Reshaping a minibinder against a Flavobacteriales four helix bundle protein

The starting design is an 82-residue minibinder with two helices, set against a four helix bundle protein from Flavobacteriales. Helix 1 makes most of the interface, laying a stripe of nonpolar side chains along the target's helices, with salt bridges at either end. Helix 2 adds charge pairs from the side.

Target sequence: MKCNLEVWEVAHQLTIEVYELTKSFPKEELYGLTSQVRRSVSSVPTNIIEGQARQYKKEYIQFLYIAKGSIEETNYHLFLAKDLAYITEEQYLEL

Starting binder sequence: DDEEDEEDDLDDEEDEKEILRMLGVILMAIFLILAAVLEFRKRDGDDDGDDDDRKEKKKERKKLIKKIIKKYLKLNEDFNKL

Computed backbone of the complex, before any changes:
């Protein structure tokens, strides 16, 4: 059973959706919040792949913790975007 | 000098359990953010042209997310059987 492939696929999909979402951010954020959230979200699938390619399970665990940290960073950036009114609070809550 | 082999086997099983636990935590976190992001995109207001194609693509995305959750729940079930 290849559950790590399934997690990678969802992480990749999230990366795509964040890239599309941030197209609507103000252009003055292009090298600020937009760049930062795009970087943090793309690190999630990247670290899963890198850990998965390692020889030892303890190495994979380390990369999974790094991926989790990138998720938390992404979540903060999206929360900040909500508080700055780049995305609506109603959309954030109805999930 | 033969006790170390038993310790290494138990350590490897604990590492495998930790990997599965971390994958589950990561998957749940990604799903929550992904669901939020998909709803944020709906407020875009640029759906004046290709509404049927866009609605179908959003439907396919939500179906994909649901399939992945089902697989995660099945994996969690299989882990509990061991």
């Amino acid at each position: 059973m290849k559950c790590n492939l399934e997690v990678w696929e969802v992480a990749h999909q999230l990366t795509i959706e964040v890239y599309e979402l941030t197209k609507s951010f103000p252009k003055e954020e292009l090298y600020g919040l937009t760049s930062q959230v795009r970087r943090s979200v793309s690190s999630v699938p990247t670290n899963i792949i890198e850990g998965q390619a390692r020889q030892y399970k303890k190495e994979y665990i380390q990369f999974l913790y790094i991926a989790k940290g990138s998720i938390e960073e992404t979540n903060y950036h999206l929360f900040l975007a909500k508080d700055l009114a780049y995305i609506t609070e109603e959309q954030y809550l109805e999930l | 000098d033969d006790e170390e082999d038993e310790e290494d086997d138990l350590d490897d099983e604990e590492d495998e359990k930790e990997i599965l636990r971390m994958l589950g935590v990561i998957l749940m976190a990604i799903f929550l953010i992904l669901a939020a992001v998909l709803e944020f995109r709906k407020r875009d207001g640029d759906d004046d042209g290709d509404d049927d194609d866009r609605k179908e693509k959003k439907k396919e995305r939500k179906k994909l997310i649901k399939k992945i959750i089902k697989k995660y729940l099945k994996l969690n079930e299989d882990f509990n059987k061991l």

The binder's I19, M22, L23, I26, I30 and I33 cover a surface that includes target V7, V10, L14, I61, L64 and I71. Acidic residues near the start of helix 1 pair with target K57 and K58, while binder V37 and F40 meet target L21 at the other end. None of these binders has been made or assayed, so all structures and effects on binding are predictions.

Each variant is built on the best design so far, called the template, and compared with it. Residues belong to the binder unless labelled as the target's.

1. What do L20E, M22W and V37L, all in helix 1, do to the starting design? Result: The variant ranks worse. W22 keeps methionine's partners, target L64, Y65 and K68, and E20 only grazes target M1. The longer L37 leaves target E17 and L21 for target L78, and E18 loses its hydrogen bond to target Y65. The larger side chains may unsettle the helix, though neither is tested alone.

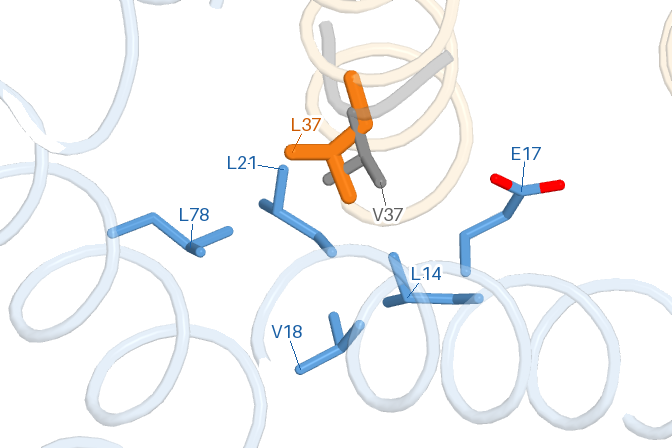
V37L beside target L14, E17, L21 and L78, with the old side chain in gray, the new one in orange and the target's residues in blue. Here and below, any dashes link polar atoms that lie close in one sampled model; the text goes by what most predictions agree on, which may be fewer bonds.

2. How does the template respond to M22G and V37A, with I65M in helix 2? Result: These mutations are expected to reduce affinity. Glycine gives up the packing against target L64, Y65 and K68, and A37 trades target E17 and L21 for a faint touch on target Q91 and Y92. Position 65 stays off the interface. Lost nonpolar surface and glycine's weak preference for helices are plausible causes.

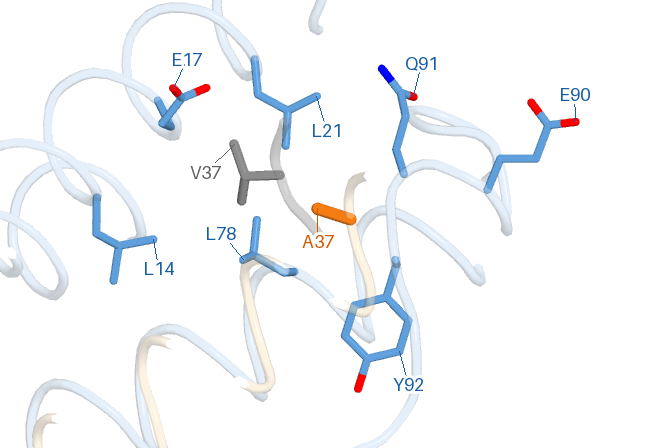
V37A with target E17, L21, Q91 and Y92.

3. What follows from M22E, E39D and F40E in helix 1? Result: The variant is far less likely to bind, by the model, and cannot be placed reliably on the target. In the template, M22 lies against target L64, Y65 and K68, F40 against target L21, I87 and Q91, and E39 has no lasting partner. Putting carboxylates into two packing sites probably carries a heavy cost in lost hydration.

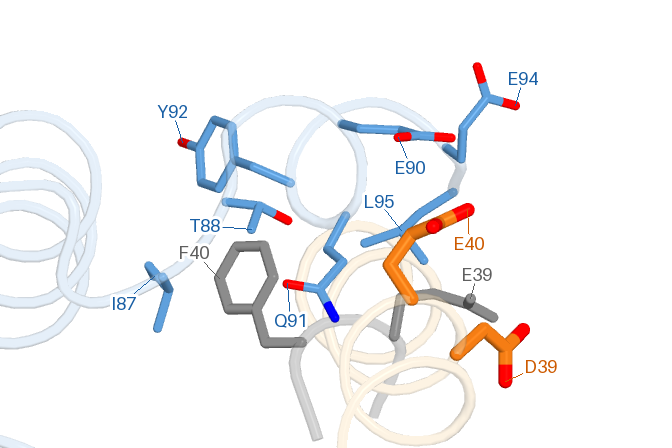
F40E and E39D, overlaid on the template's pose, near target I87, Q91 and Y92.

4. How do D15A, R41E and L75G fare together? Result: They rank far worse, with no dependable pose. D15A removes the charge that pairs with target K58, and R41E puts an acid where arginine bridges to target E17 and lies beside target E20, which suggests repulsion. L75 only brushes target C3, although glycine there could weaken helix 2.

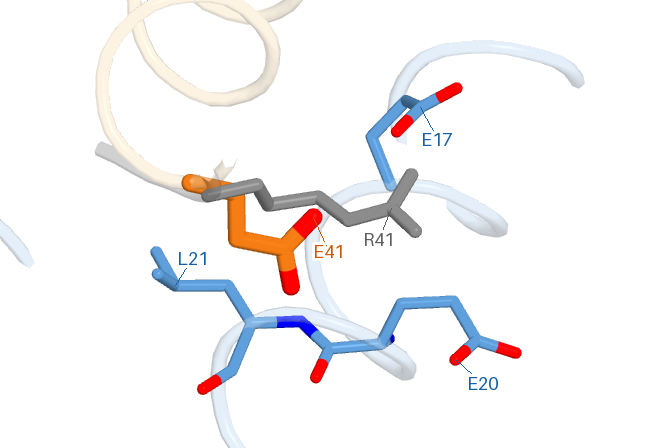
R41E, superimposed on the template's pose, with target E17, E20 and L21.

5. What is the effect of L27N, F40V and K71R? Result: The set is predicted to be tolerated, ranking about the same, and the template is kept. V40 reaches the same target residues as phenylalanine, L21, I87 and Q91, so a smaller nonpolar group seems adequate here. N27 holds target V7 but releases target V10, and R71 drops lysine's salt bridge to target E6, with no evident net cost.

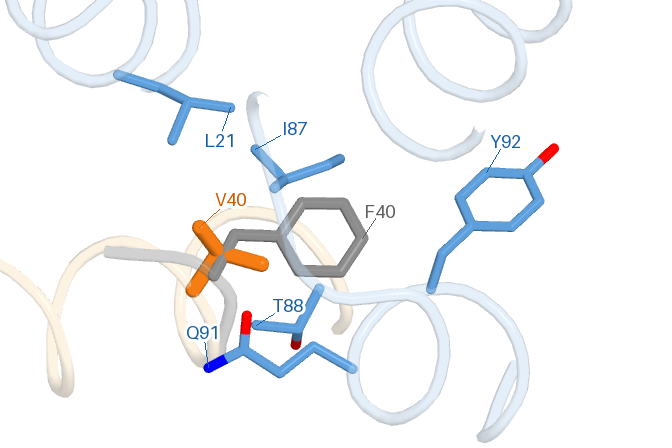
F40V among target L21, I87, Q91 and Y92.

6. Where does a variant carrying E3N, D15L and K71V rank? Result: It ranks better and becomes the template. L15 gives up the salt bridge to target K58 but still lies against target K57, K58 and I61, where leucine may suit the isoleucine and the lysines' hydrocarbon stems. V71 touches target E6 without the former charge pair, and K67 gains a salt bridge to target E9. Loop position 3 has no lasting contact either way. The credit cannot be divided among the mutations.

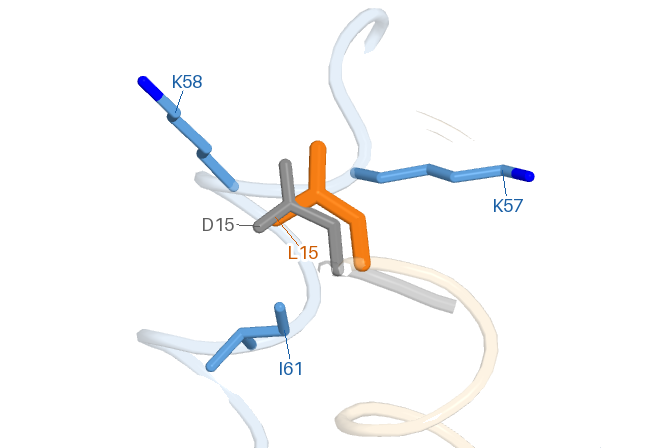
D15L next to target K57, K58 and I61.

7. What happens when E18T, I19V and K70R are added? Result: The combination is predicted to be severely damaging, and no trustworthy pose emerges. In the template, E18 hydrogen-bonds to target Y65, I19 fits against target K57, Y60 and I61, and K70 touches target M1. Shortening two neighbors in helix 1 may leave this patch poorly filled, but there are no new contacts to confirm it.

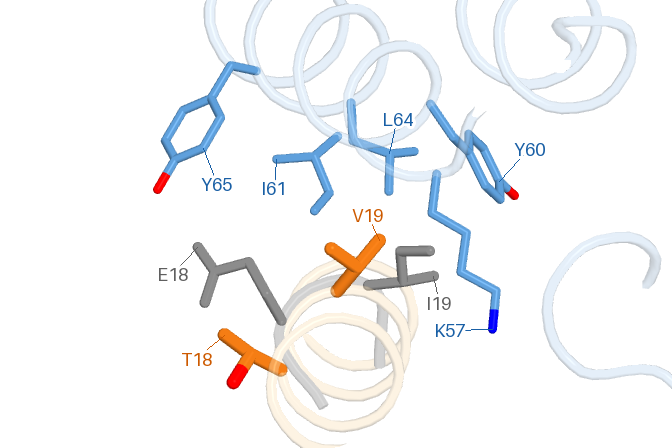
I19V and E18T, placed on the template's pose, with target K57, Y60, I61 and Y65.

8. How do E16D and R21P in helix 1 affect the design? Result: They make it less likely to bind, by the model. D16 preserves the salt bridge to target K57, whereas P21 loses arginine's hydrogen bond to target Y65. Proline also lacks the backbone hydrogen that a helix needs, making it the likelier cause.

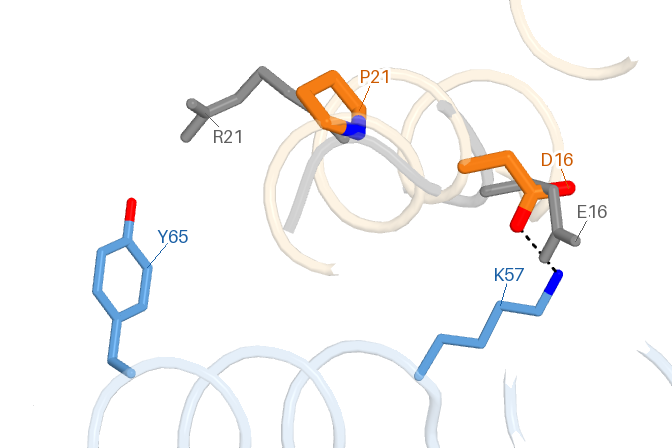
E16D and R21P with target K57 and Y65.

9. What comes of combining L15R, L27M and L38Y? Result: A large drop in affinity is expected, and the binder's placement becomes uncertain. The three leucines normally meet target K57, K58 and I61 (position 15), target V10 (position 27) and target E17 (position 38). Arginine beside two lysines could be repelled, though the other changes in shape may contribute.

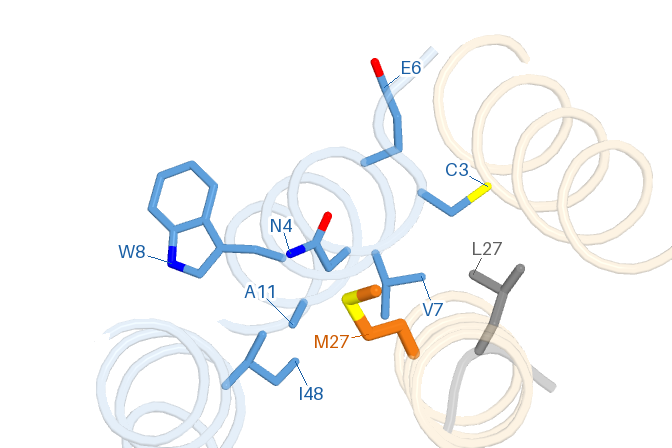
L27M, overlaid on the template's pose, near target N4, E6, V7 and A11.

10. How does a variant with I26G, V37H and L75M compare? Result: It ranks far worse and has no reliable pose. The template's I26 sits mid-interface against target L64, K68 and I71, so glycine probably leaves a cavity and loosens the helix. Histidine brings a polar ring to valine's site by target E17 and L21, while L75M alters the residue lying on target C3.

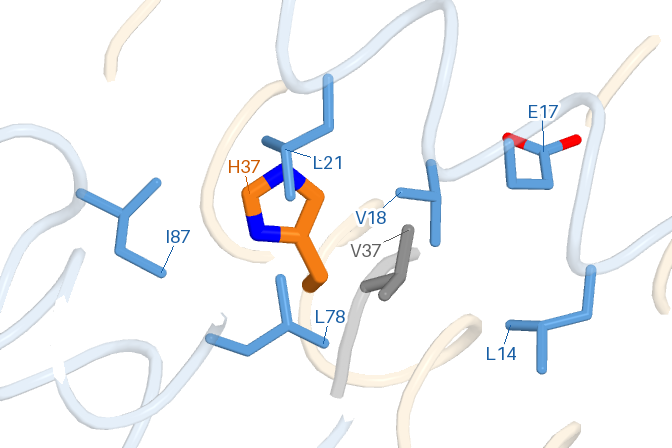
V37H, set onto the template's pose, among target L14, E17, L21 and L78.

11. What do L23I, L27I and E39L bring to helix 1? Result: They are predicted to be damaging. Position 23 keeps target V7 but exchanges target N4 and L64 for target C3, and I26 loses target K68. I27 adds target V7, and L39 comes just within reach of target Q91. Isoleucine branches closer to the backbone than leucine, which may fit position 23 less well.

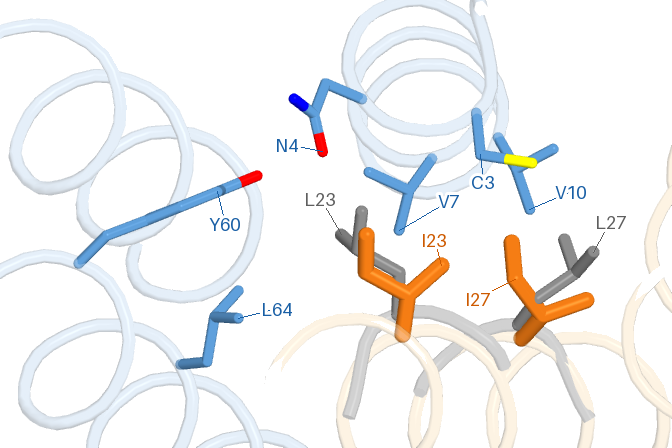
L23I and L27I facing target C3, N4, V7, V10 and L64.

12. What is the outcome of I30E with A36I? Result: The pair is expected to enhance affinity and is carried forward. Where alanine only skims target L95, I36 rests on target L78 and Y92, a plausible gain in nonpolar packing. E30 stays against target V10, A11 and L14 but loses target I71, and these contacts do not explain why a charge would suit the site. Elsewhere, I33 gains target T74 and D9 pairs with target K58, while V37 loses its packing with target L21. Neither mutation is tested alone.

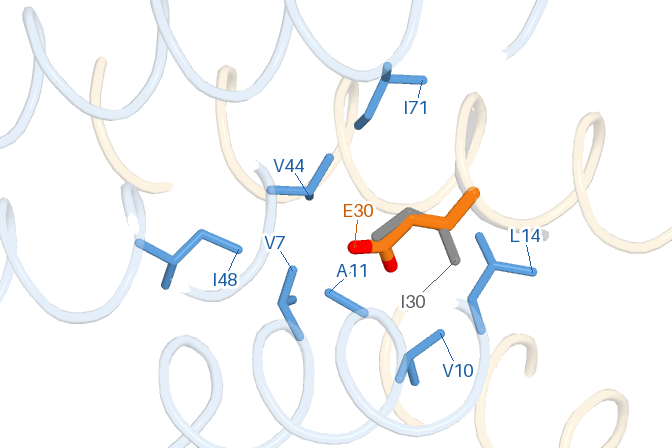
I30E among target V10, A11, L14 and I71.

13. How does the design fare with E4T, L32E and D44M? Result: It is more likely to bind, by the model, and becomes the template. None of the original residues has a persistent target contact. Now E32 lightly touches target N75 and M44 grazes target L21 and S24, while T4 remains free in its loop. Methionine may extend the nonpolar stripe, but such faint contacts do not account for the gain.

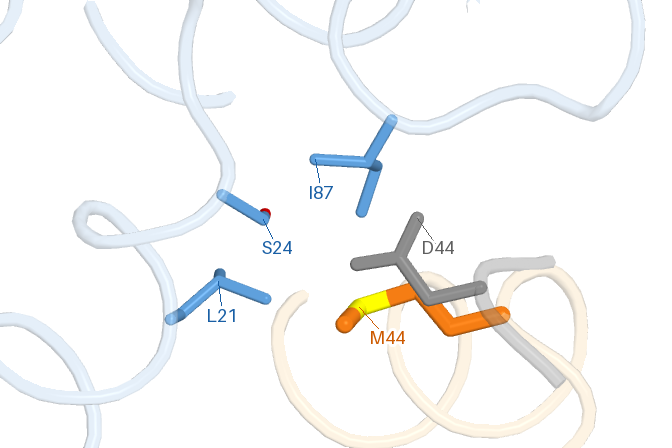
D44M near target L21, S24 and I87.

14. What do D2F, F40M and L64F do to this template? Result: The variant ranks worse. F40 by now nestles among target L21, L78, A81 and K82, and methionine retains only target L21. In helix 2, F64 keeps leucine's partners, target V10 and Q13, but the salt bridges from R61 to target E17 and from K67 to target E6 disappear. F2 stays clear of the target. Either of the interface mutations could be responsible.

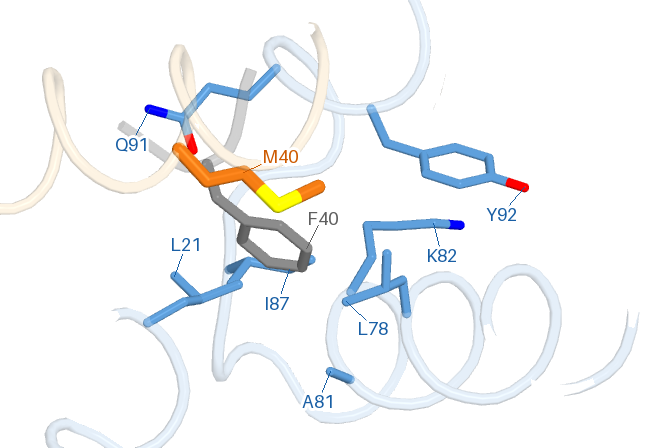
F40M with target L21, L78, A81 and K82.

15. What if F40M is paired with D12V? Result: The variant ranks far worse and adopts a different pose. Position 12 loses its salt bridge to target K57 and, as valine, lies on target Y60 and I61. M40 holds none of phenylalanine's contacts. Changing anchors at both ends of helix 1 may be what lets the binder shift.

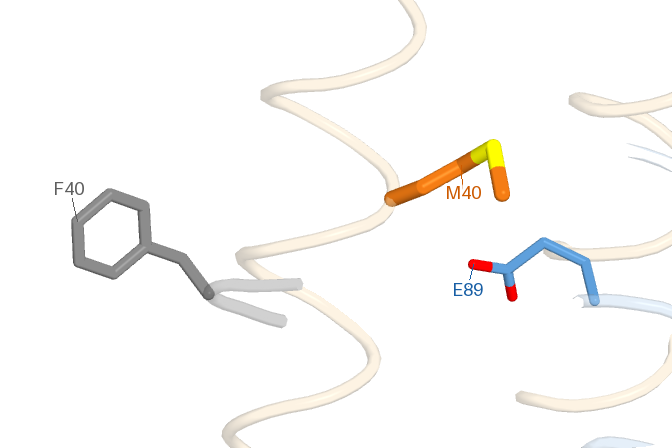
F40M near target E89, with the template binder laid onto the variant's pose.

16. How do V37I and the loop mutation D47A compare with the template? Result: Predicted affinity is about the same, and neither is adopted. V37 only brushes target E17, V18 and L21, while isoleucine settles against target E17. Position 47 remains off the interface. There appears to be room for an extra methyl group, with little to gain from it.

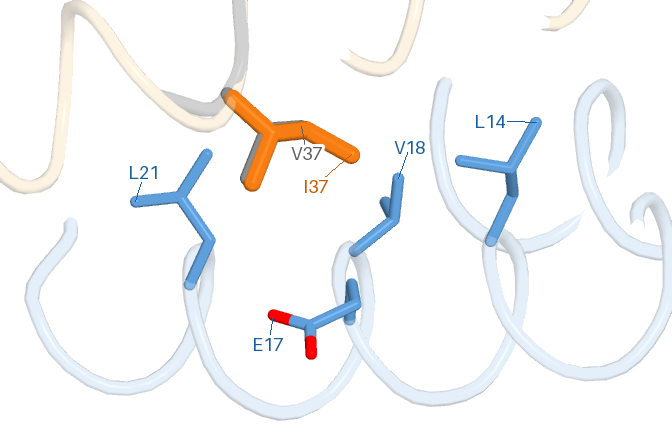
V37I beside target L14, E17, V18 and L21.

17. What is predicted for D2F, L64F and K74R? Result: The set is expected to reduce affinity sharply. The mutated positions keep their roles: 2 has no partner, 64 meets target V10 and Q13, and 74 meets target C3. However, K67 loses its packing and salt bridge with target E6, and F40 loses target A81. The bulkier ring at 64 may disturb how the binder sits.

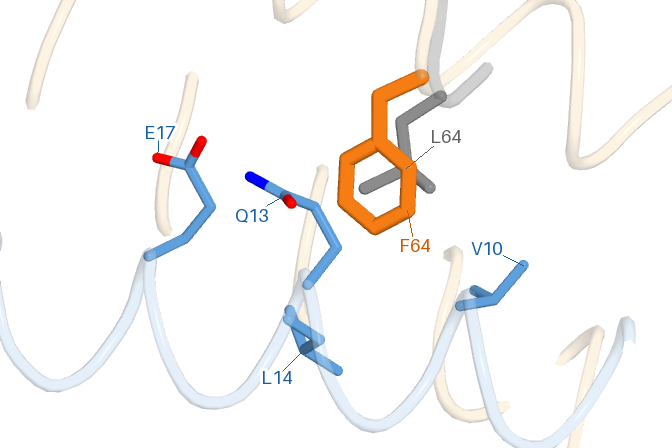
Binder L64F with target V10, Q13, L14 and E17.

18. How does L64F fare alongside M22L and A29T? Result: This variant is far less likely to bind, by the model. L22 exchanges target K68 for target I61, T29 stays on target I71, and F64 stays on target V10 and Q13. Some packing is gained elsewhere, but I26 loses target I71, R41 loses target L21, and K67 no longer pairs with target E6. The altered shapes may displace their neighbors.

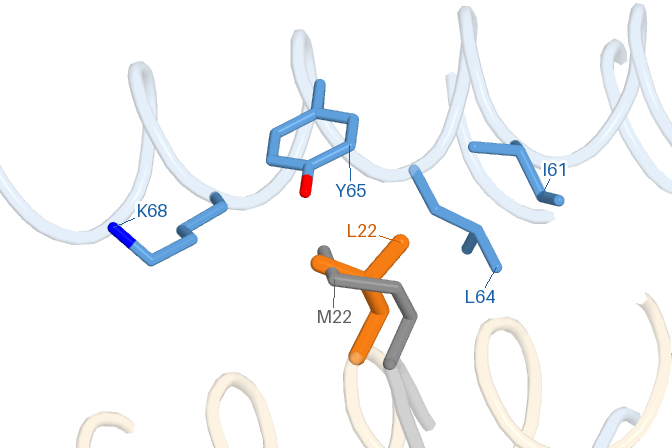
M22L against target I61, L64, Y65 and K68.

19. What do D2F and K74R do as a pair? Result: They are predicted to be tolerated, ranking about level with the template, which is kept. F2 again has no partner. R74 stays on target C3 and gains a salt bridge to target E6, but approaches the like-charged target K2, while K67 loses its own bridge to target E6. Variant 17 differs only by L64F, which isolates that mutation as the source of its large predicted loss. The broken K67 bridge, common to both, is not a sufficient explanation.

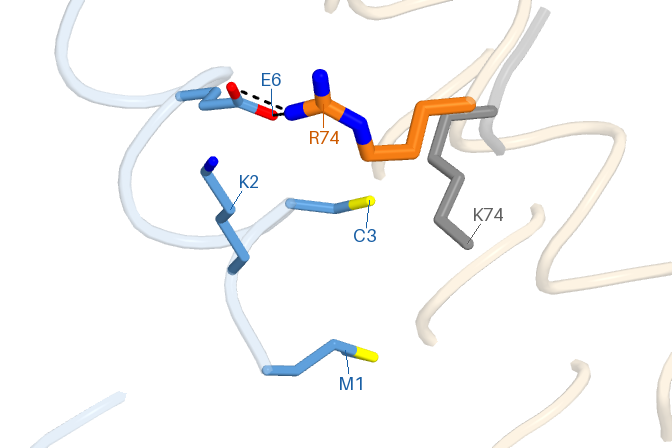
K74R near target M1, K2, C3 and E6.

The best design overall is variant 13, which carries E3N, E4T, D15L, I30E, L32E, A36I, D44M and K71V. It ranks far better than the start, and its interface is predicted with confidence.

Final binder sequence: DDNTDEEDDLDDEELEKEILRMLGVILMAEFEILAIVLEFRKRMGDDDGDDDDRKEKKKERKKLIKKIIKVYLKLNEDFNKL

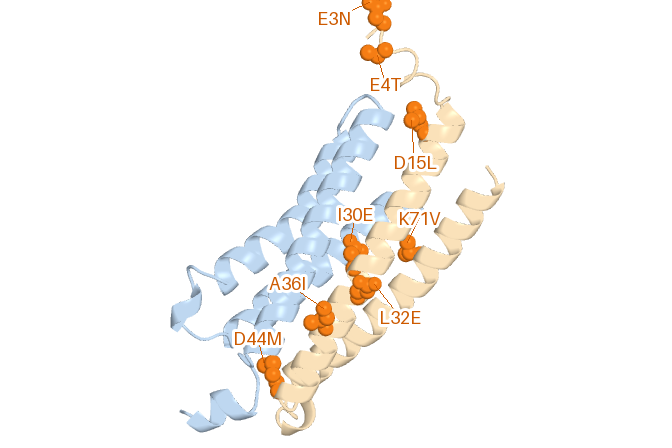
The whole final complex, with the target in pale blue, the binder in pale orange and side chains that differ from the start as orange spheres.

Against this target, the predictions favor a long, largely nonpolar face on helix 1. L15 and I19 cover the patch around target I61; M22, L23 and I26 gather around target L64; and I33, I36 and F40 converge on target L78. Every variant replacing M22 ranks worse, though always with other mutations present. Position 40 seems to need a well-fitting nonpolar group, with phenylalanine retained and valine tolerated in the starting design. Glutamate is accepted at position 30, at least together with I36.

Around that face, the predictions favor complementary polar groups: D12 and E16 for target K57, E39 for target K82, and E18 and R21 as hydrogen-bond partners for target Y65. On helix 2, the binder's K57, R61 and K67 answer the acidic row of target E20, E17, E9 and E6, and binder position 64 does better with leucine.

The clearest thing to avoid, by the model, is phenylalanine at binder position 64. Evidence from combined mutations also argues against glycine or proline within helix 1, acids at positions 22 and 40, and like charges facing the target, such as arginine at 15 or glutamate at 41.